Designing a minibinder for a cytochrome P460 domain-containing protein

The target is a cytochrome P460 domain-containing protein from Polyangia.

Target sequence: MQTRLERLLWIAAMALFAAAAPGCRQDDDPAGADELWTRIQDAKYRAWERAPGYESRKASSAPHGDQVEIFVNDVVAGALDGPAITAWPEGSIVVKDGFDDDGSPHIVAAMEKRGGAWFYAEWDPDGESLYSGAPSICTDCHAAGADMIRAFGFPK

Starting binder: GFFDKYGRDPRYRDLYDLFVAELRAHPGDYARVDAFLFELFAAKDKGDDVAMRFLHDAALYVRRQMR

Predicted starting complex, target first:
């Protein structure tokens, strides 16, 4: 038993050890972020409806910037005009432009509802991915929101 | 840049000093520093806007170095 099980345990331990390397990005999905970036740029998201309470750029205490602009896609806009819900529909997208105090671009952040779960991404303003997937740094802060959205609530 | 913004503002002094100390302790090991920042983030109250802003931007700085 020990010789076979020891070999299997050592192989499994080495595989787990390699998978747990310090560069672990178990929540990172930069290809998924690149795909989302392309879709929101092609859709010209800055012309989308502004989120409730964010009709123009405004100061923010959120970590994404000193000032923010927040845009919602047609799925979210439609849901906001509809009946009461307890979860945002599949295909919901929210995009936040973050700015420094001087108004210069800081980051772009987005959330997309995919298969009943949220995909998160943050990019440099030029589209280079910084975070992607469902990193706990994103989900831990967003857990206080209305189905993870913190900037506005569900429709009444 | 990052160091000018956060190194000159007393609101961030304690976190800034911790971050700089970690960078100095692990020169060039940005994966290690990224893990350190995540541990600080996990330990902080998510309503602490000062800490959340600093830790978010420190993490962005580190991730830019790793690209």
């Amino acid at each position: 038993m020990q010789t076979r099980l020891e070999r299997l345990l050592w192989i499994a331990a080495m595989a787990l050890f390699a998978a747990a390397a310090p560069g672990c990005r178990q929540d990172d999905d930069p290809a998924g972020a690149d795909e989302l970036w392309t879709r929101i740029q092609d859709a010209k998201y800055r012309a989308w409806e502004r989120a409730p309470g964010y009709e123009s750029r405004k100061a923010s205490s959120a970590p994404h910037g000193d000032q923010v602009e927040i845009f919602v896609n047609d799925v979210v806009a439609g849901a906001l005009d509809g009946p009461a819900i307890t979860a945002w529909p599949e295909g919901s997208i929210v995009v936040k432009d973050g700015f420094d105090d001087d108004g210069s671009p800081h980051i772009v952040a987005a959330m997309e509802k995919r298969g009943g779960a949220w995909f998160y991404a943050e990019w440099d303003p030029d589209g280079e991915s910084l975070y992607s997937g469902a990193p706990s740094i994103c989900t831990d802060c967003h857990a206080a929101g209305a189905d993870m959205i913190r900037a506005f609530g569900f429709p009444k | 840049g990052f160091f000018d913004k956060y190194g000159r503002d007393p609101r961030y002094r304690d976190l800034y000093d911790l971050f700089v100390a970690e960078l100095r302790a692990h020169p060039g090991d940005y994966a290690r520093v990224d893990a350190f920042l995540f541990e600080l983030f996990a330990a902080k109250d998510k309503g602490d806007d000062v800490a959340m802003r600093f830790l978010h931007d420190a993490a962005l700085y580190v991730r830019r170095q790793m690209r």

All structures and outcomes here are model predictions, and none has been checked by experiment.

Problem: What does the swap A59L do to the starting binder?

Solution: It is predicted to be advantageous. Ala59, in the binder's fourth helix, only grazes the target's Tyr131. Leucine reaches the target's Ile137, probably filling hydrophobic space that alanine leaves empty. The swap is kept.

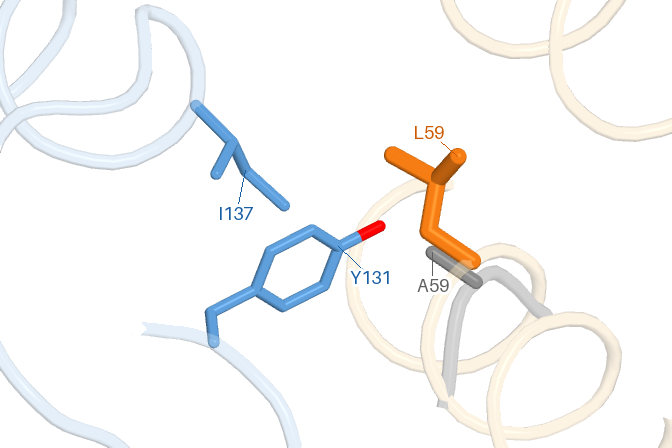
A59L near the target's Tyr131 and Ile137, with the old side chain gray, the new one orange and target residues blue. Only one of the repeated predictions is pictured each time, with dashes for its possible hydrogen bonds; some don't hold up in repeat predictions, and the text doesn't count them.

Problem: How does R67Y, at the binder's C-terminus, compare with the best design so far?

Solution: It ranks far lower. Arg67 forms salt bridges with the target's Asp124 and Glu128 and hydrogen-bonds to the Ser129 backbone. Tyrosine makes no lasting contact, suggesting that this acidic patch needs a positive charge.

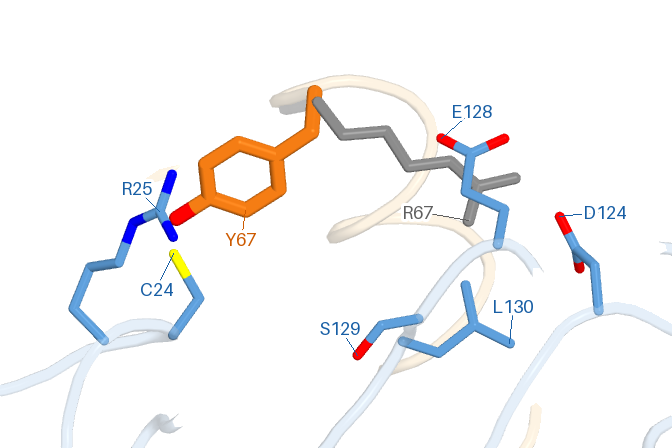
R67Y with target residues including Asp124, Glu128 and Ser129.

Problem: What follows from K46N, in the loop before the binder's fourth helix?

Solution: The swap is predicted to be damaging. Lys46 lies against the target's Asp140 and Cys141, while asparagine only hydrogen-bonds to the Asp140 backbone. Lysine's long chain probably covers this surface better.

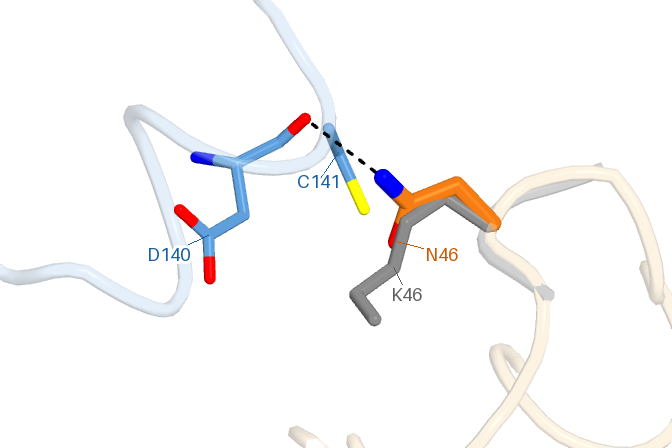
K46N beside the target's Asp140 and Cys141.

Problem: How does F41H, in the binder's third helix, fare?

Solution: This design ranks higher. Phe41 rests on the target's Ile137, Asp140 and Cys141, and histidine keeps only Ile137. However, the binder's Asp34 and Leu59 backbone gain hydrogen bonds to the target's Tyr131, so the smaller, polar ring may let its neighbors settle better. F41H joins A59L in the best design so far.

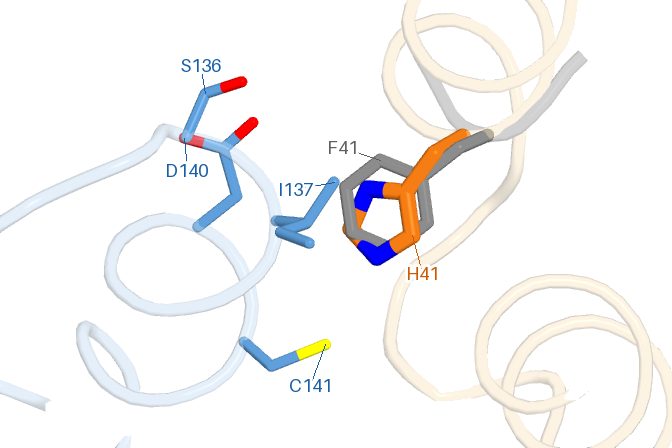
F41H with the target's Ser136, Ile137, Asp140 and Cys141.

Problem: What happens with D49E, in the binder's fourth helix?

Solution: The swap is predicted to be tolerated, with about the same rank. Both acids touch and hydrogen-bond to the target's Ser61, so the extra length seems to matter little. Asp49 stays.

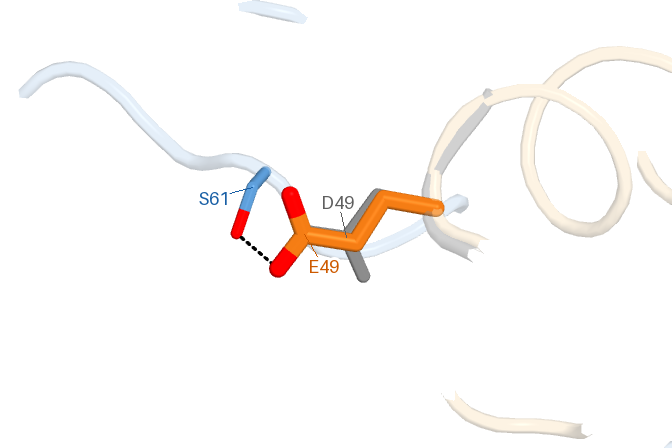
D49E beside the target's Ser61.

Problem: What is the effect of A43R, in the binder's third helix?

Solution: The ranking is essentially unchanged. Neither alanine nor arginine makes steady contact with the target, which probably explains the indifference. Ala43 stays.

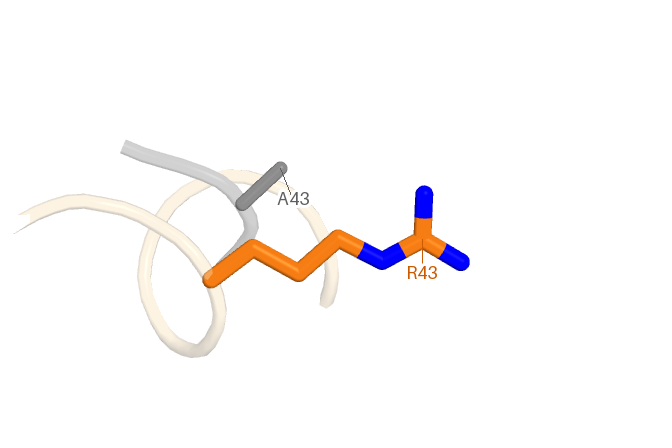
A43R, with no target residue near enough to be drawn.

Problem: Where does R64K, late in the binder's fourth helix, rank?

Solution: Lower than the best design so far. Arg64 forms a salt bridge with the target's Asp124, whereas lysine lies against Leu130 instead. The binder's Leu60 also loses the target's Ile107. Charge alone appears insufficient, and arginine's reach and broad tip may matter.

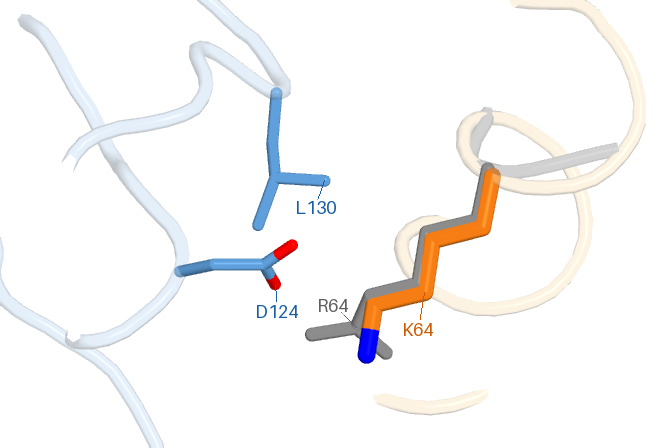
R64K with the target's Asp124 and Leu130, the old binder overlaid on the new pose.

Problem: What comes of F38E, in the binder's third helix?

Solution: It is predicted to be very damaging. Phe38 covers the target's Tyr131, Pro135 and Ile137, while glutamate merely brushes Gln26. The binder's Asp34 and Leu59 lose their hold on Tyr131 too. A charged side chain seems a poor match for this largely hydrophobic patch.

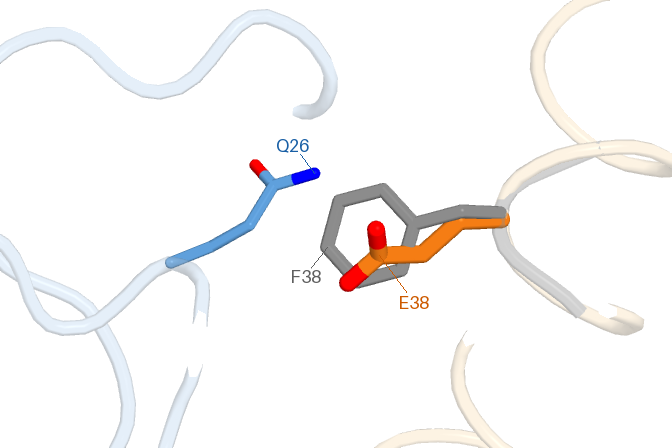
F38E near the target's Gln26, the old binder overlaid on the new pose.

Problem: How does the binder respond to L59H?

Solution: It ranks much lower. Like leucine, histidine contacts the target's Tyr131 and Ile137 and has a hydrogen bond to Tyr131. Elsewhere, the binder's Leu60 loses the target's Ile107, and Arg67 its bond to the Ser129 backbone. A rigid polar ring may fit awkwardly here and disturb the rest of the helix.

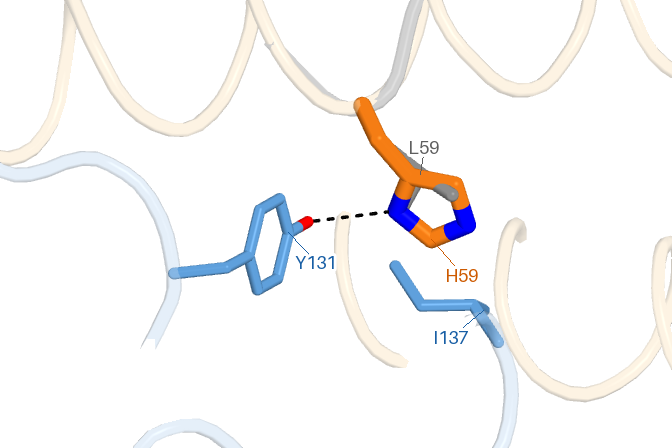
L59H with the target's Tyr131 and Ile137, the old binder overlaid on the new pose.

Problem: What does H41L do?

Solution: The design falls far lower in the ranking. Both side chains rest on the target's Ile137, but with leucine the binder's Asp34 and Leu59 lose their hydrogen bonds to Tyr131, and its His56 loses the target's His64. Histidine may support the surrounding interface in a way leucine cannot.

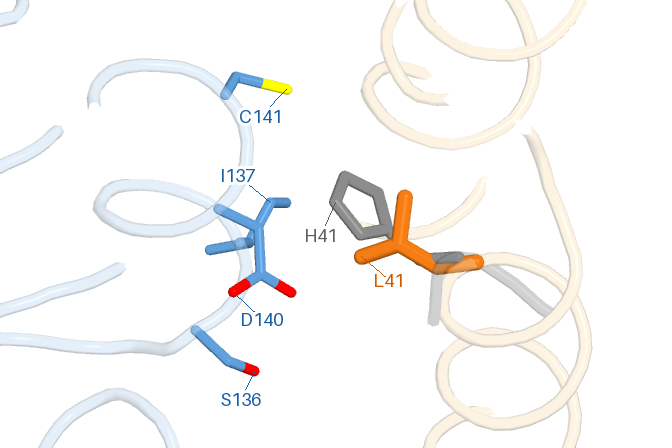
H41L with the target's Ser136, Ile137, Asp140 and Cys141.

Problem: How does R53I, in the binder's fourth helix, turn out?

Solution: Severe damage is predicted. Arg53 lies along the target's Pro63 and Gly65 and forms a salt bridge with Asp66. Isoleucine hardly reaches Ser61 and Pro63. The binder shifts, and its Lys46, Asp49 and His56 lose contacts, suggesting that the long, charged arginine anchors the pose.

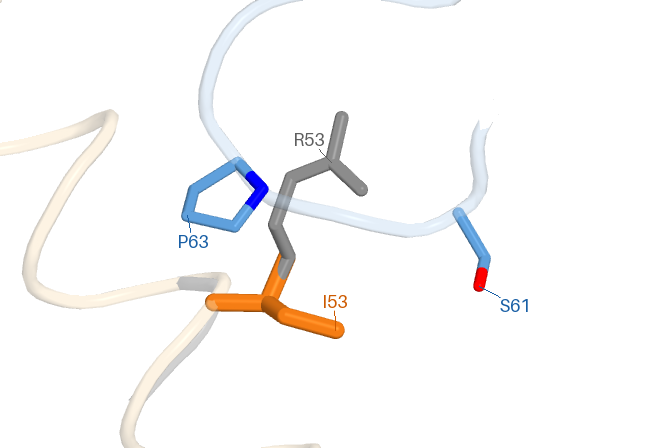
R53I near the target's Ser61 and Pro63, the old binder overlaid on the new pose.

Problem: What is the result of R63S, further along that helix?

Solution: This design ranks far lower. Arg63 pairs with the target's Asp28, hydrogen-bonds to the Leu130 backbone and leans on Leu130 and Tyr131. Serine only skims Leu130, and other binder contacts with Tyr131 are lost. It probably lacks both the length and the charge required.

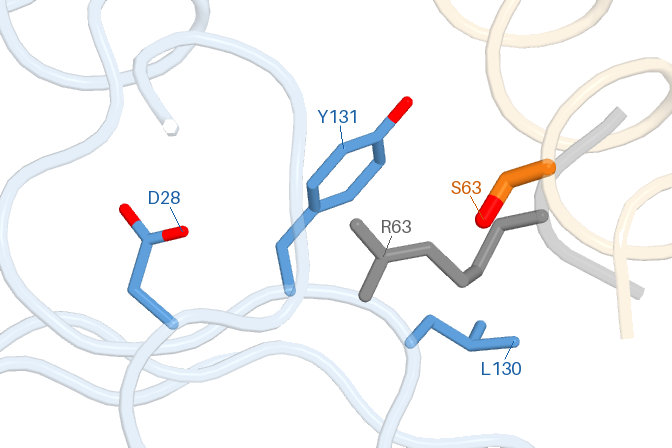
R63S with the target's Asp28, Leu130 and Tyr131.

Problem: What about R63E?

Solution: It too is predicted to be very damaging. Glutamate replaces arginine's network with faint contacts to the target's Arg25 and Leu130, and the binder's Asp34 and Leu59 lose their bonds to Tyr131. Though longer than serine, it cannot pair with the target's Asp28 and may repel it.

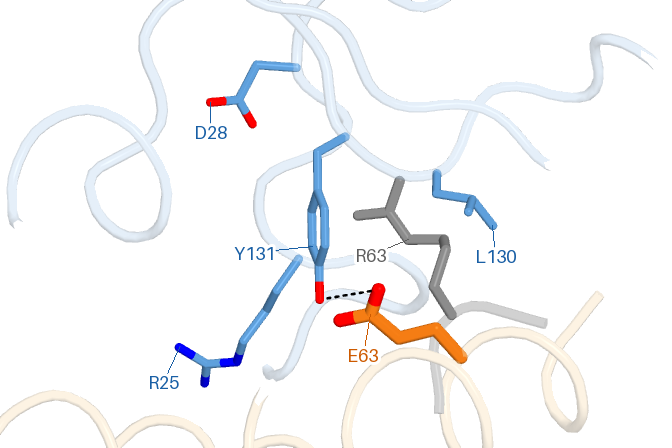
R63E with the target's Arg25, Asp28, Leu130 and Tyr131.

Problem: How does L59Y compare with the best design so far?

Solution: It ranks much lower. Tyrosine still meets the target's Tyr131 and Ile137, but the backbone hydrogen bond to Tyr131 disappears, and the binder's Asp49 no longer packs against the target's Ser61. Together with alanine and histidine, this suggests a space suited to a medium-sized aliphatic chain.

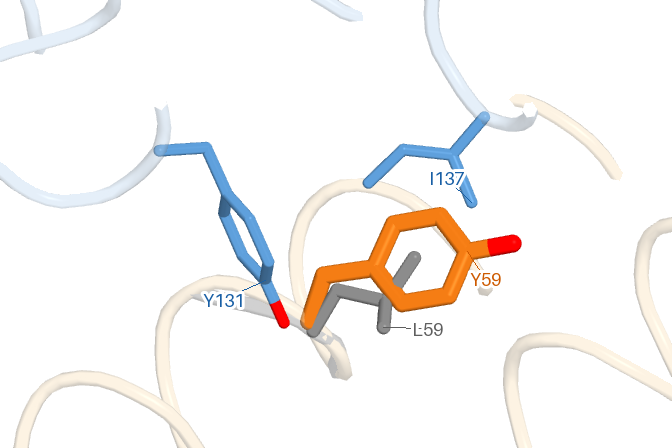
L59Y with the target's Tyr131 and Ile137, the old binder overlaid on the new pose.

Problem: What does H41M bring?

Solution: The swap is predicted to be damaging. Methionine touches the target's Ile137 just as histidine does, so the contacts do not explain the drop. Histidine outranks all three hydrophobic alternatives here, perhaps because of its polarity.

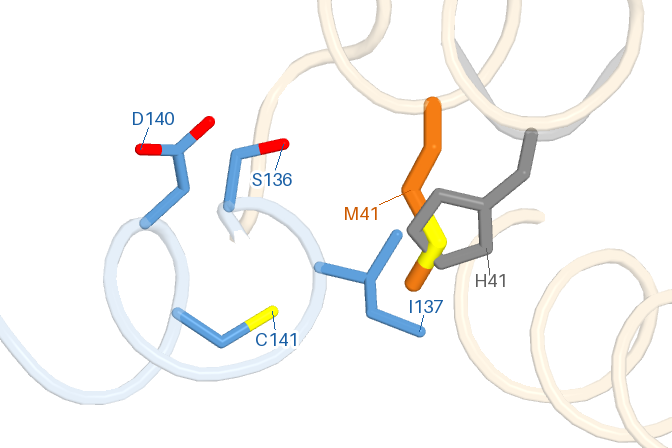
H41M with the target's Ser136, Ile137, Asp140 and Cys141.

Problem: What happens with D34E, in the binder's third helix?

Solution: The design ranks higher. Asp34 hydrogen-bonds to the target's Tyr131. Glutamate keeps that bond and also rests against the tyrosine, probably thanks to its extra methylene group. The swap is kept.

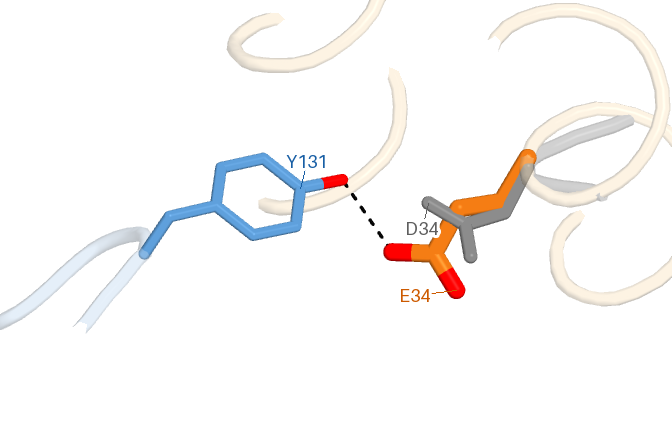
D34E beside the target's Tyr131, the old binder overlaid on the new pose.

The best design overall combines A59L, F41H and D34E. It ranks far higher than the starting binder, and its interface is predicted with confidence.

Final binder: GFFDKYGRDPRYRDLYDLFVAELRAHPGDYARVEAFLFELHAAKDKGDDVAMRFLHDALLYVRRQMR

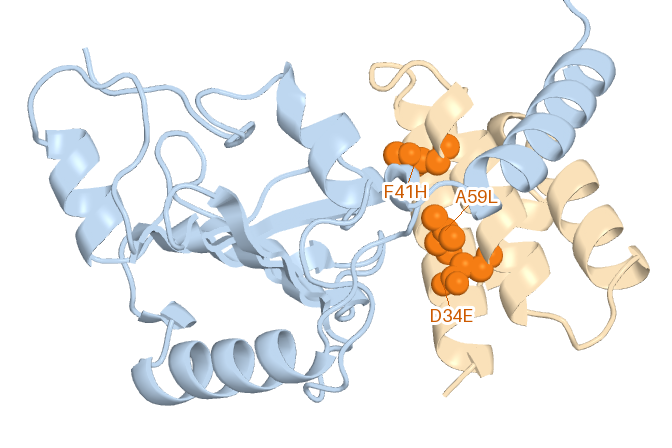
The final complex, with the target pale blue, the binder pale orange and side chains that differ from the start as orange spheres.

The predictions favor a binder that covers the target's Tyr131 and Ile137 with well-fitted side chains: phenylalanine at binder position 38, leucine at 59, histidine at 41 and glutamate at 34. Around this patch they favor arginines at 53, 63, 64 and 67, paired respectively with the target's Asp66, Asp28, Asp124, and both Asp124 and Glu128. Lysine is preferred at 46, against the target's Asp140 and Cys141. The binder's His56, Asp57 and Leu60 also sit in the modelled interface but were never varied, while 43 and 49 tolerate the swaps tried.

The predictions argue against replacing those arginines (even with lysine at 64), placing an acid at 38 or 63, putting a ring at 59, or trading histidine at 41 for a hydrophobic side chain.